Biochemist: The target is a glutathione transferase, possibly just one domain of it: MIKIHHLGHSQSERILWLCEELGLPYRLQHYTRDPVTRLSPPELLALHPLGAAPVLEDGDLLLAESAAIVEYLIGRHGAGRLKPGPEHPDYAAFLYCWFHFANGNLQPTLLRFMTVGRATAGSDHPVLAATRDRFARLMALIEARLAEVPWLAGEDFSAADIMNVFSLTTMRLFMPVDLAPYPNIRAYLQRIGERPAYRRAMAKGDPDLVPLLS

The starting design is a 69-residue minibinder: GPGNMTQEELDEFYALLYQLLKGDLDEESKERLKELLKKYFGPDRFVLAEPLVDDVDALIQFIAEAQRI

The predicted pose of the binder on its target:
Amino acid sequence: MIKIHHLGHSQSERILWLCEELGLPYRLQHYTRDPVTRLSPPELLALHPLGAAPVLEDGDLLLAESAAIVEYLIGRHGAGRLKPGPEHPDYAAFLYCWFHFANGNLQPTLLRFMTVGRATAGSDHPVLAATRDRFARLMALIEARLAEVPWLAGEDFSAADIMNVFSLTTMRLFMPVDLAPYPNIRAYLQRIGERPAYRRAMAKGDPDLVPLLS
Amino acid sequence: GPGNMTQEELDEFYALLYQLLKGDLDEESKERLKELLKKYFGPDRFVLAEPLVDDVDALIQFIAEAQRI
């Protein structure tokens, strides 16, 4: 039995969404952020040495790291769906860029921008400008990609979209990002919001949140 | 990491952060907070976290980055 340890307003929405797209049955254990600090509650932190959401249980197996959990669920329970195989024309773009782009580039760059912004508050520090510029470059890269394909890895919706959408939406609760300069990202997020599985996942995981699709 | 901390240590860690936010943390409690930060982050990252006890908003964001939001 799949059990998802989900922190409200966090990257763990990826796992709920993946399970809804794949039609996998799961139990949901919800955790609420500390109301003052917004940090993960101690009960969640104690589940796994990584100290981050999501955490997945599958029988006696305990997994962390959101991309690893996604790969595990696709391979073990999803019959390889939402991941282009080696013979698919989108295989290289999925494998060597857009699936790993989320945790390797997009989310950590935005987190770094938030941290440096707090550490340099009220100053025009060169490190803040550098993190802002790097984030802007990643946004421009996504914008340009979505001018050419409807989904990040190519012609079909995939786990690459599931991994990246959090940083373009829910993460904006923590770091406001104006999407006005990015019409292709805005259109893409509208396509995401039309997916019944995305709507079900967000309603189950974060019922108090109107998804930040614009 | 936090997986190396007991539930009681994590609860204490958060209670001390809460007192720091309110400006209520005395020097003895600050030293205890530093001990817990060292356990939370390990010795290498503790060097970066230690001075942030004097900037609680930056400290909380530093912890949030480790938790990956």
């Amino acid at each position: 039995m799949i059990k998802i340890h989900h922190l409200g307003h966090s990257q763990s929405e990826r796992i709920l969404w993946l399970c809804e797209e794949l039609g996998l049955p799961y139990r949901l254990q919800h955790y609420t952020r500390d109301p003052v600090t917004r940090l993960s509650p101690p009960e969640l932190l104690a589940l796994h040495p990584l100290g981050a959401a999501p955490v997945l249980e599958d029988g006696d197996l305990l997994l962390a790291e959101s991309a690893a959990i996604v790969e595990y669920l696709i391979g073990r329970h999803g019959a390889g769906r939402l991941k282009p195989g080696p013979e698919h024309p989108d295989y290289a773009a999925f494998l060597y860029c857009w699936f790993h782009f989320a945790n390797g580039n997009l989310q950590p760059t935005l987190l770094r921008f938030m941290t440096v912004g707090r550490a340099t508050a009220g100053s025009d520090h060169p490190v803040l400008a550098a993190t802002r510029d790097r984030f802007a470059r990643l946004m421009a890269l996504i914008e340009a990609r979505l001018a050419e394909v409807p989904w990040l890895a190519g012609e079909d919706f995939s786990a690459a979209d599931i991994m990246n959408v959090f940083s373009l939406t829910t993460m904006r609760l923590f770091m406001p990002v104006d999407l006005a300069p990015y019409p292709n990202i805005r259109a893409y997020l509208q396509r995401i919001g039309e997916r019944p599985a995305y709507r079900r996942a967000m309603a189950k995981g974060d019922p108090d949140l109107v998804p930040l699709l614009s | 990491g936090p997986g190396n901390m007991t539930q009681e240590e994590l609860d204490e860690f958060y209670a001390l952060l809460y007192q720091l936010l309110k400006g209520d943390l005395d020097e003895e409690s600050k030293e205890r907070l530093k001990e817990l930060l060292k356990k939370y982050f390990g010795p290498d990252r503790f060097v970066l976290a230690e001075p942030l006890v004097d900037d609680v908003d930056a400290l909380i964001q530093f912890i949030a980055e480790a938790q990956r939001i």

Where do they meet?

Structural biologist: Every structure and shift in binding here is computed, with no measurement to confirm it. Binder helix 1 lies along the target stretch from V36 to A46. Helix 4 spans target L39 and the helix bearing L111, R112, T115 and R118, while the binder's tail reaches target F174. This design is our first baseline.

Biochemist: What happens with Q61->R/R68->E?

Structural biologist: Binder Q61 rests against target M114, T115 and R118, hydrogen bonding to T115. Binder R68 contacts target A52 and Q107 and forms a salt bridge with the target's E65. The mutant is predicted to bind worse, and it cannot be placed reliably. Repulsion between the new glutamate and target E65 is plausible, though either change could be responsible.

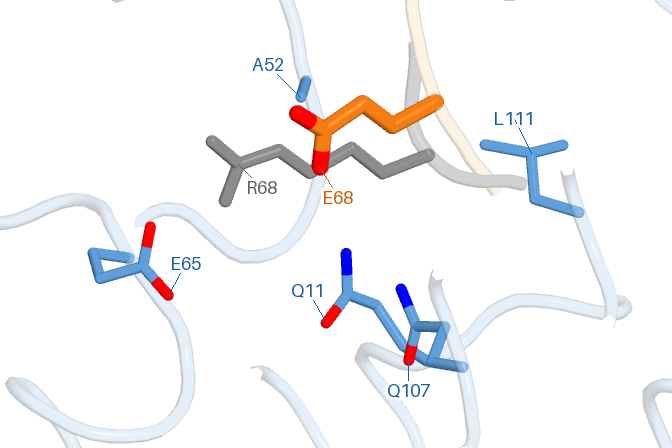
R68->E is shown near target A52, E65 and Q107, with the old side chain gray, the new one orange and target residues blue. In every panel, a dashed line is a polar contact in that particular model; the text counts only contacts that most of the models share.

Biochemist: And Q61->A alone?

Structural biologist: This removes the side chain that hydrogen bonds to target T115. Predicted binding is about the same, so the baseline stays. Alanine still meets target T115 and R118, and a backbone hydrogen bond links it to T115, suggesting that the long side chain is dispensable.

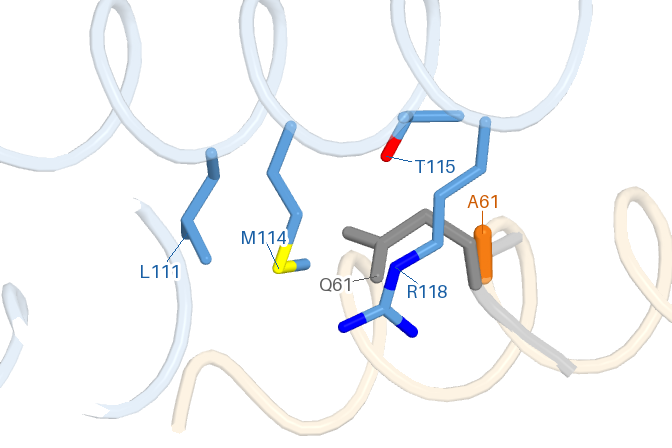
Q61->A is shown beside target M114, T115 and R118.

Biochemist: What about D11->W/Y14->D/I60->Y?

Structural biologist: Binder D11 grazes target P42, and I60 sits against target T37 and L39. Binder Y14 covers target L39, S40, P42 and L45, hydrogen bonding to the S40 backbone. These changes are expected to reduce affinity greatly. No dependable pose emerges. A charge on that largely nonpolar patch could be costly, as could crowding by the new rings.

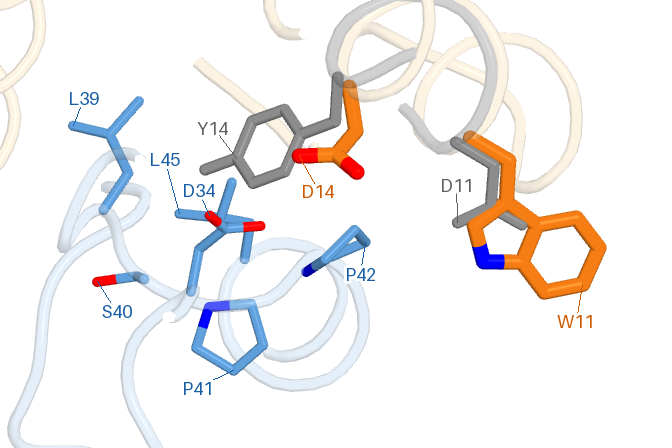
Y14->D/D11->W is laid onto the baseline pose near target L39, S40, P42 and L45.

Biochemist: How does E65->K/I69->F fare?

Structural biologist: Binder E65 touches target L111, forms a salt bridge with R112 and hydrogen bonds to T115. Binder I69 nestles among target L111, M114, F166 and F174, with a backbone bond to Q11. Expected affinity is essentially unchanged, and the baseline stands. The pose differs, however: K65 has no lasting partner, and F69 lies by target S40, L45, G51 and A52. The result therefore says little about lysine in the original arrangement.

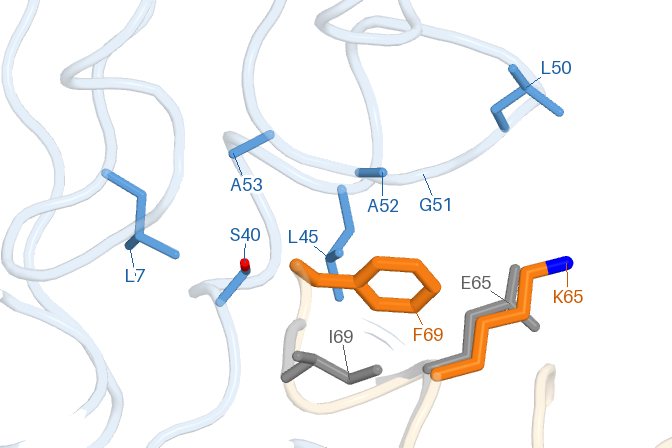
I69->F/E65->K is shown near target S40, L45, G51 and A52, with the old binder laid onto the new pose.

Biochemist: What does Y18->R/D55->N/Q61->A do?

Structural biologist: Binder Y18 leans on target V36, D55 has no stable contact, and Q61 lies against target M114, T115 and R118. The combination is predicted to improve binding greatly and becomes the baseline. R18 keeps target V36 and adds a salt bridge to D34. N55 skims target R118 and A119, while A61 retains glutamine's neighbours. Binder P2, Y14 and E65 also gain packing against target L45, D34 and R112, respectively. The salt bridge is an attractive explanation, since Q61->A alone is neutral, but its contribution is not isolated.

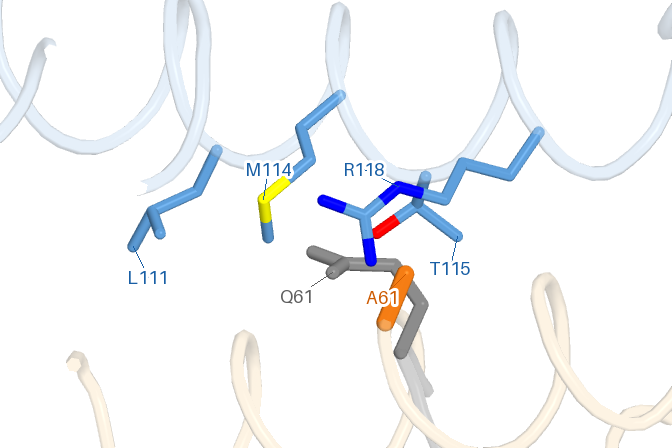
Q61->A is shown with target L111, M114, T115 and R118.

Biochemist: From there, what about L21->F/F62->G/E65->F?

Structural biologist: Binder L21 touches target V36, F62 touches target T115, and E65 engages target L111, R112 and T115. This mutant is expected to be a much weaker binder. F21 keeps its partner, G62 loses contact, and F65 retains only target L111. Binder A61 also loses its hydrogen bond. The missing polar bonds probably matter, and glycine may loosen helix 4.

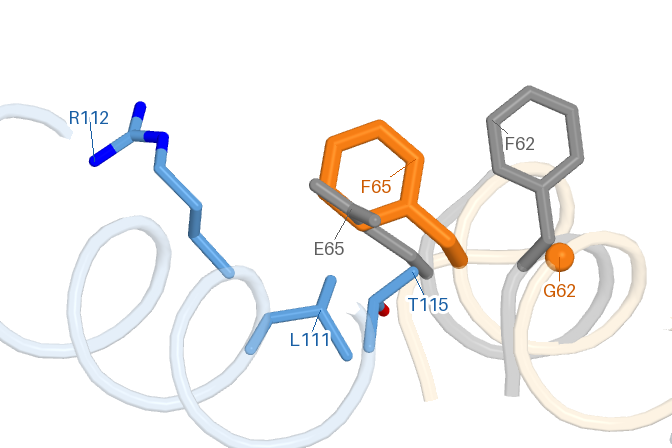
E65->F/F62->G is shown facing target L111, R112 and T115.

Biochemist: And I60->M?

Structural biologist: Binder I60 fits against target T37 and L39. Methionine is predicted to impair binding. It keeps only T37, suggesting that branched isoleucine fills the space beside L39 better than a flexible, unbranched chain.

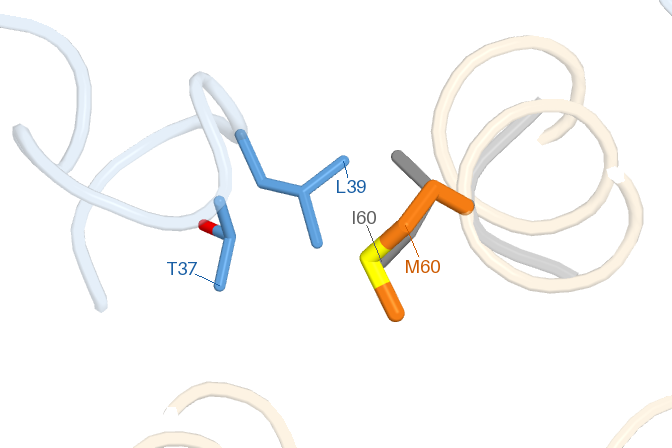
I60->M is shown beside target T37 and L39.

Biochemist: What comes of N55->Y?

Structural biologist: Binder N55 sits in a loop, just brushing target R118 and A119. The change is expected to reduce affinity. Tyrosine finds no steady contact. A small polar residue may suit this edge better, though such faint contacts explain little.

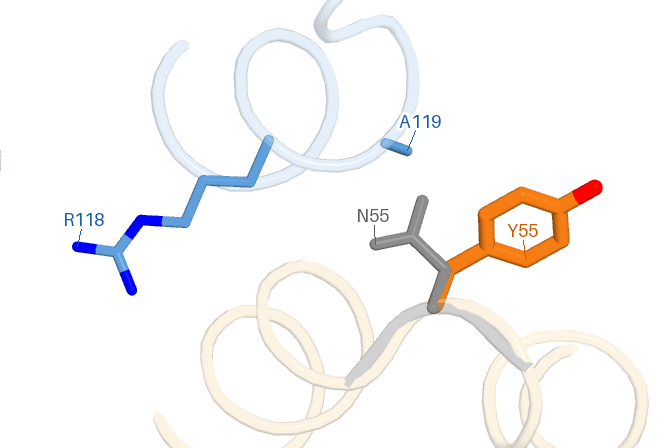
N55->Y is shown near target R118 and A119.

Biochemist: How about Q7->R?

Structural biologist: Binder Q7, in helix 1, only grazes target P42. The mutant is predicted to bind better and becomes the baseline. Arginine lies against target P42 and E43 and forms a salt bridge with E43. Its reach and charge probably outweigh the contact lost between binder Y14 and target D34.

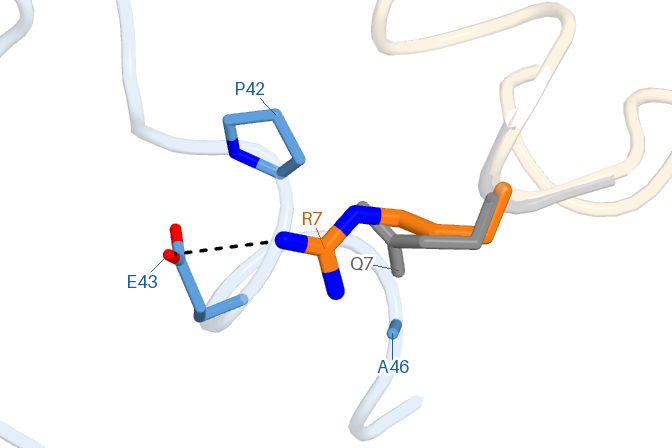
Q7->R is shown with target P42, E43 and A46.

Biochemist: What happens with R7->K/D57->E/E65->D?

Structural biologist: Binder R7 and E65 pair with target E43 and R112, respectively, while D57 lightly touches target R118. Together the changes are predicted to impair binding severely. Both salt bridges vanish: K7 has no steady partner, and D65 merely skims target L111 and T115. E57 remains marginal, and binder A61 and F62 lose contacts. Every charge is preserved, so side-chain length and shape seem to matter too.

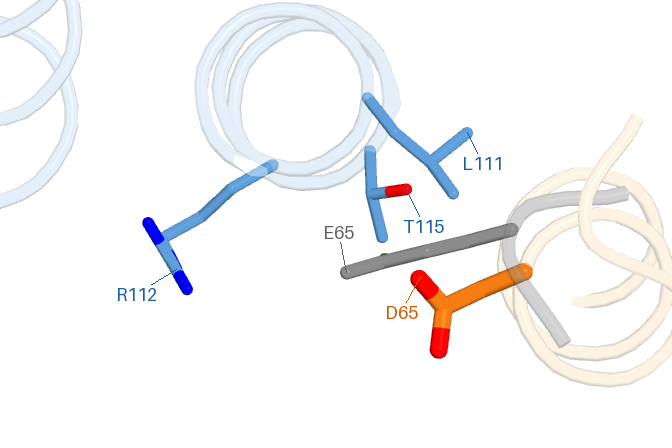
E65->D is shown opposite target L111, R112 and T115.

Biochemist: And L21->I/A58->M/E65->D?

Structural biologist: Binder L21 meets target V36, A58 tucks against target R118 and A119, and E65 pairs with target R112. A much weaker binder is expected. I21 adds target T37, but M58 keeps only A119, and D65 loses the salt bridge. A hydrogen bond that binder N55 makes to the target R118 backbone in this baseline also disappears. Bulk at position 58 may compound the effect of the shorter acid.

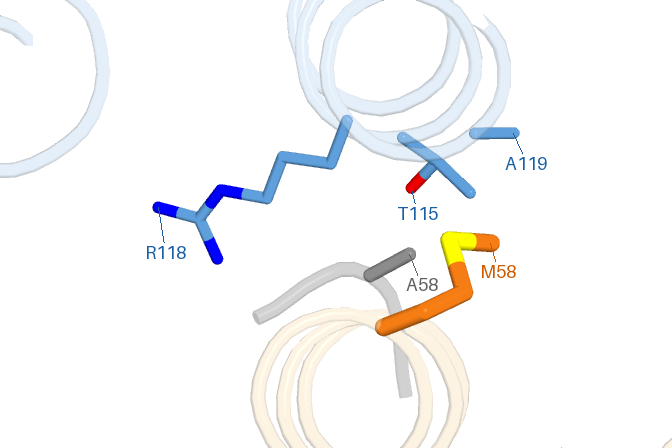
A58->M is shown beside target T115, R118 and A119.

Biochemist: What about L10->F/Q67->V?

Structural biologist: Binder L10 rests on target P42 and L45. Binder Q67 lies against target L39 and L45 and hydrogen bonds to the S40 backbone. The pair is predicted to bind far worse, with no trustworthy pose to inspect. Valine cannot make that side-chain bond and phenylalanine may be too bulky, but their effects cannot be separated.

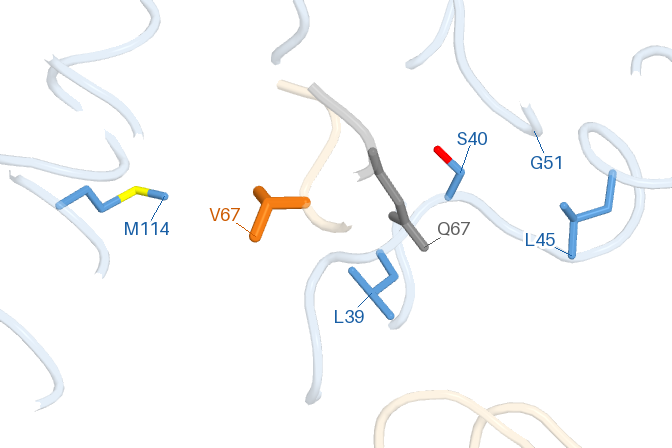
Q67->V is shown near target L39, S40 and L45.

Biochemist: How does E65->W fare?

Structural biologist: Binder E65 contacts target L111 and makes polar bonds to R112 and T115. Tryptophan is expected to reduce affinity. It touches all three but forms neither bond, and binder A61 loses its hydrogen bond too. In this pose, packing apparently cannot replace those interactions.

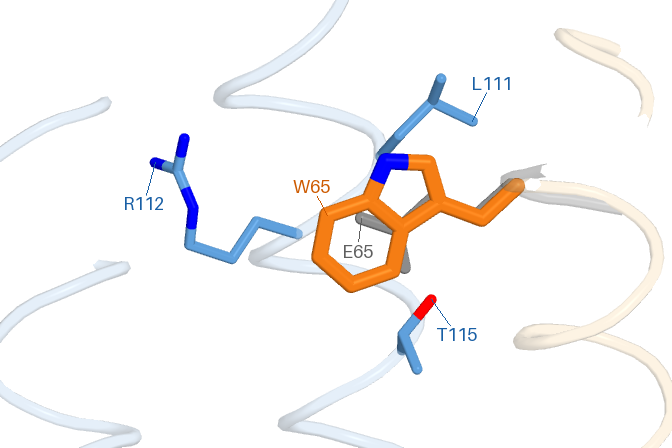
E65->W is shown against target L111, R112 and T115.

Biochemist: And E65->D by itself?

Structural biologist: This shortens the acid that pairs with target R112 by one carbon. It is predicted to impair binding. Aspartate touches target L111 and T115 without glutamate's polar bonds, and binder N55 and A61 lose their hydrogen bonds. Insufficient reach is the likely cause. Both triple mutants containing it suffer more, so their other changes probably add to the cost.

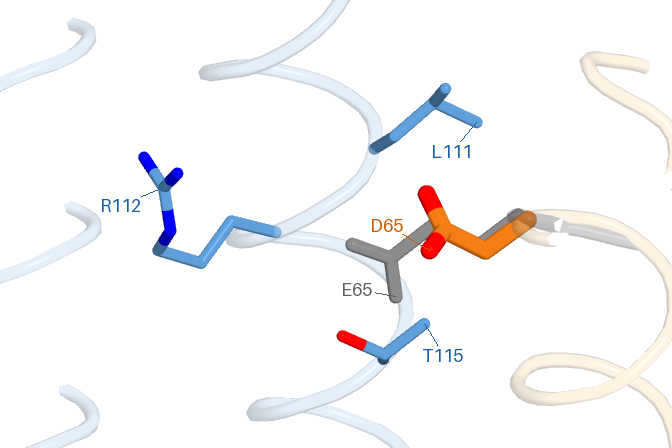
E65->D is shown with target L111, R112 and T115.

Biochemist: What does Y14->I do?

Structural biologist: Binder Y14 covers target L39, S40 and P42 and bonds to the S40 backbone. The mutant is predicted to bind about equally well, leaving the baseline in place. Isoleucine loses that bond and contacts target D34 and P42, while binder L10 gains target A46 and D11 gains target P42. This repacking may compensate, even though binder N55 also loses its hydrogen bond.

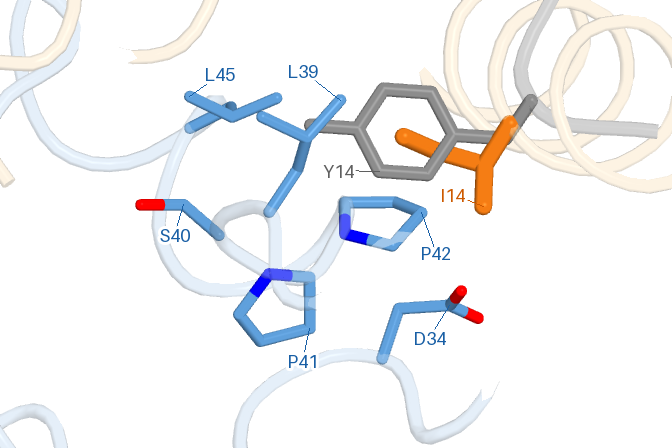
Y14->I is shown near target D34, L39, S40 and P42.

Biochemist: And P2->S?

Structural biologist: Binder P2, in the opening loop, touches target L45 and G51. No appreciable change in affinity is expected, and proline stays. Serine keeps only L45, so the G51 contact seems to contribute little.

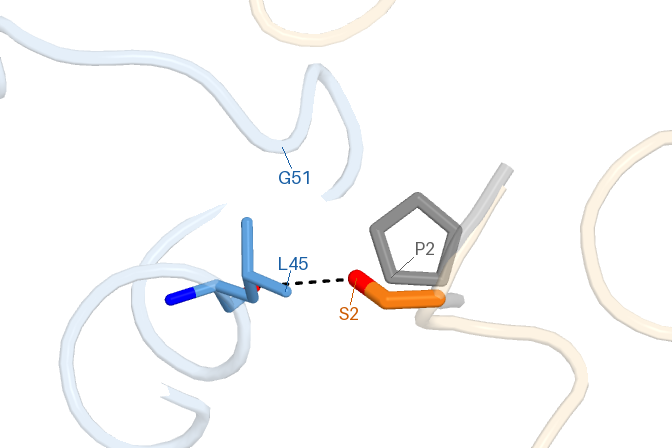
P2->S is shown beside target L45 and G51.

Biochemist: What comes of P2->K/R18->Y/Q67->N?

Structural biologist: Binder P2 meets target L45 and G51, R18 engages target D34 and V36, and Q67 contacts target L39, L45 and the S40 backbone. The changes are expected to reduce affinity sharply. Y18 keeps V36 but loses the salt bridge, N67 loses the S40 hydrogen bond, and both N67 and K2 make only glancing contacts. Losing two polar anchors on the same target loop could explain this.

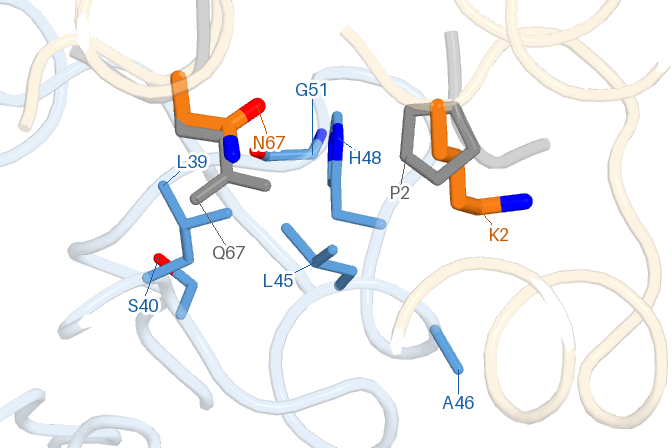
Q67->N/P2->K is shown near target L39, S40, L45, H48 and G51.

Biochemist: How about L21->V/V56->A?

Structural biologist: Binder L21 touches target V36, while V56, in helix 4, has no stable target contact. This mutant is expected to be a stronger binder and becomes the baseline. V21 still touches V36 and A56 still has no partner, so the contacts do not explain the gain.

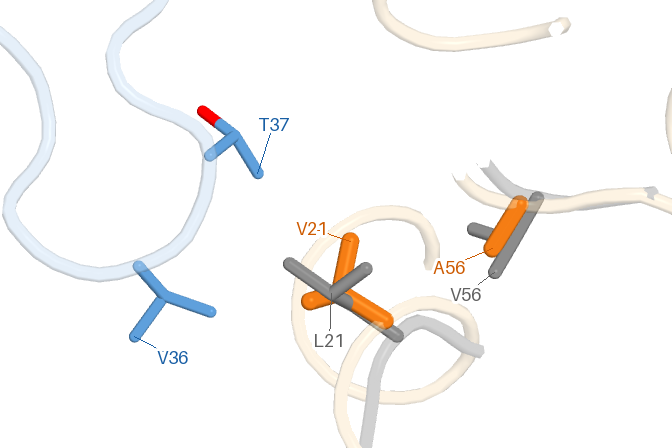
L21->V/V56->A is shown with target V36 and T37.

Biochemist: Which design is best overall?

Structural biologist: The one carrying Q7->R/Y18->R/L21->V/D55->N/V56->A/Q61->A, which is predicted to bind far better than the start and has a confidently modelled interface. Its sequence is: GPGNMTREELDEFYALLRQLVKGDLDEESKERLKELLKKYFGPDRFVLAEPLVDNADALIAFIAEAQRI

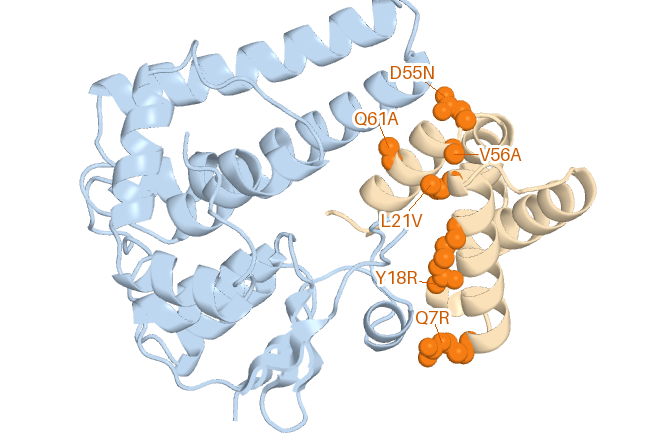
The whole final complex is shown with the target pale blue, the binder pale orange and side chains that differ from the start as orange spheres.

Biochemist: So what does this target want from a binder?

Structural biologist: The predictions favor nonpolar packing flanked by charges long enough to reach their partners. That means arginine at binder positions 7 and 18 for target E43 and D34, and glutamate at 65 for target R112 and T115. Binder I60 suits target T37 and L39, and asparagine is preferred to tyrosine at 55.

The favored design also places L10 and Q67 around target L45, R68 opposite the target's E65, valine at 21 against target V36, and A58, A61 and F62 along the target helix from M114 to A119. Support for these, as for R18 and A56, comes from combined changes. Position 14 accepts tyrosine or isoleucine, and position 2 proline or serine.

In this pose, the predictions argue against aspartate or an aromatic ring at 65 and methionine at 60. Less directly, they also discourage shortening Q67, placing an acid at 14 or 68, and assuming that a side chain of the same charge will keep a salt bridge.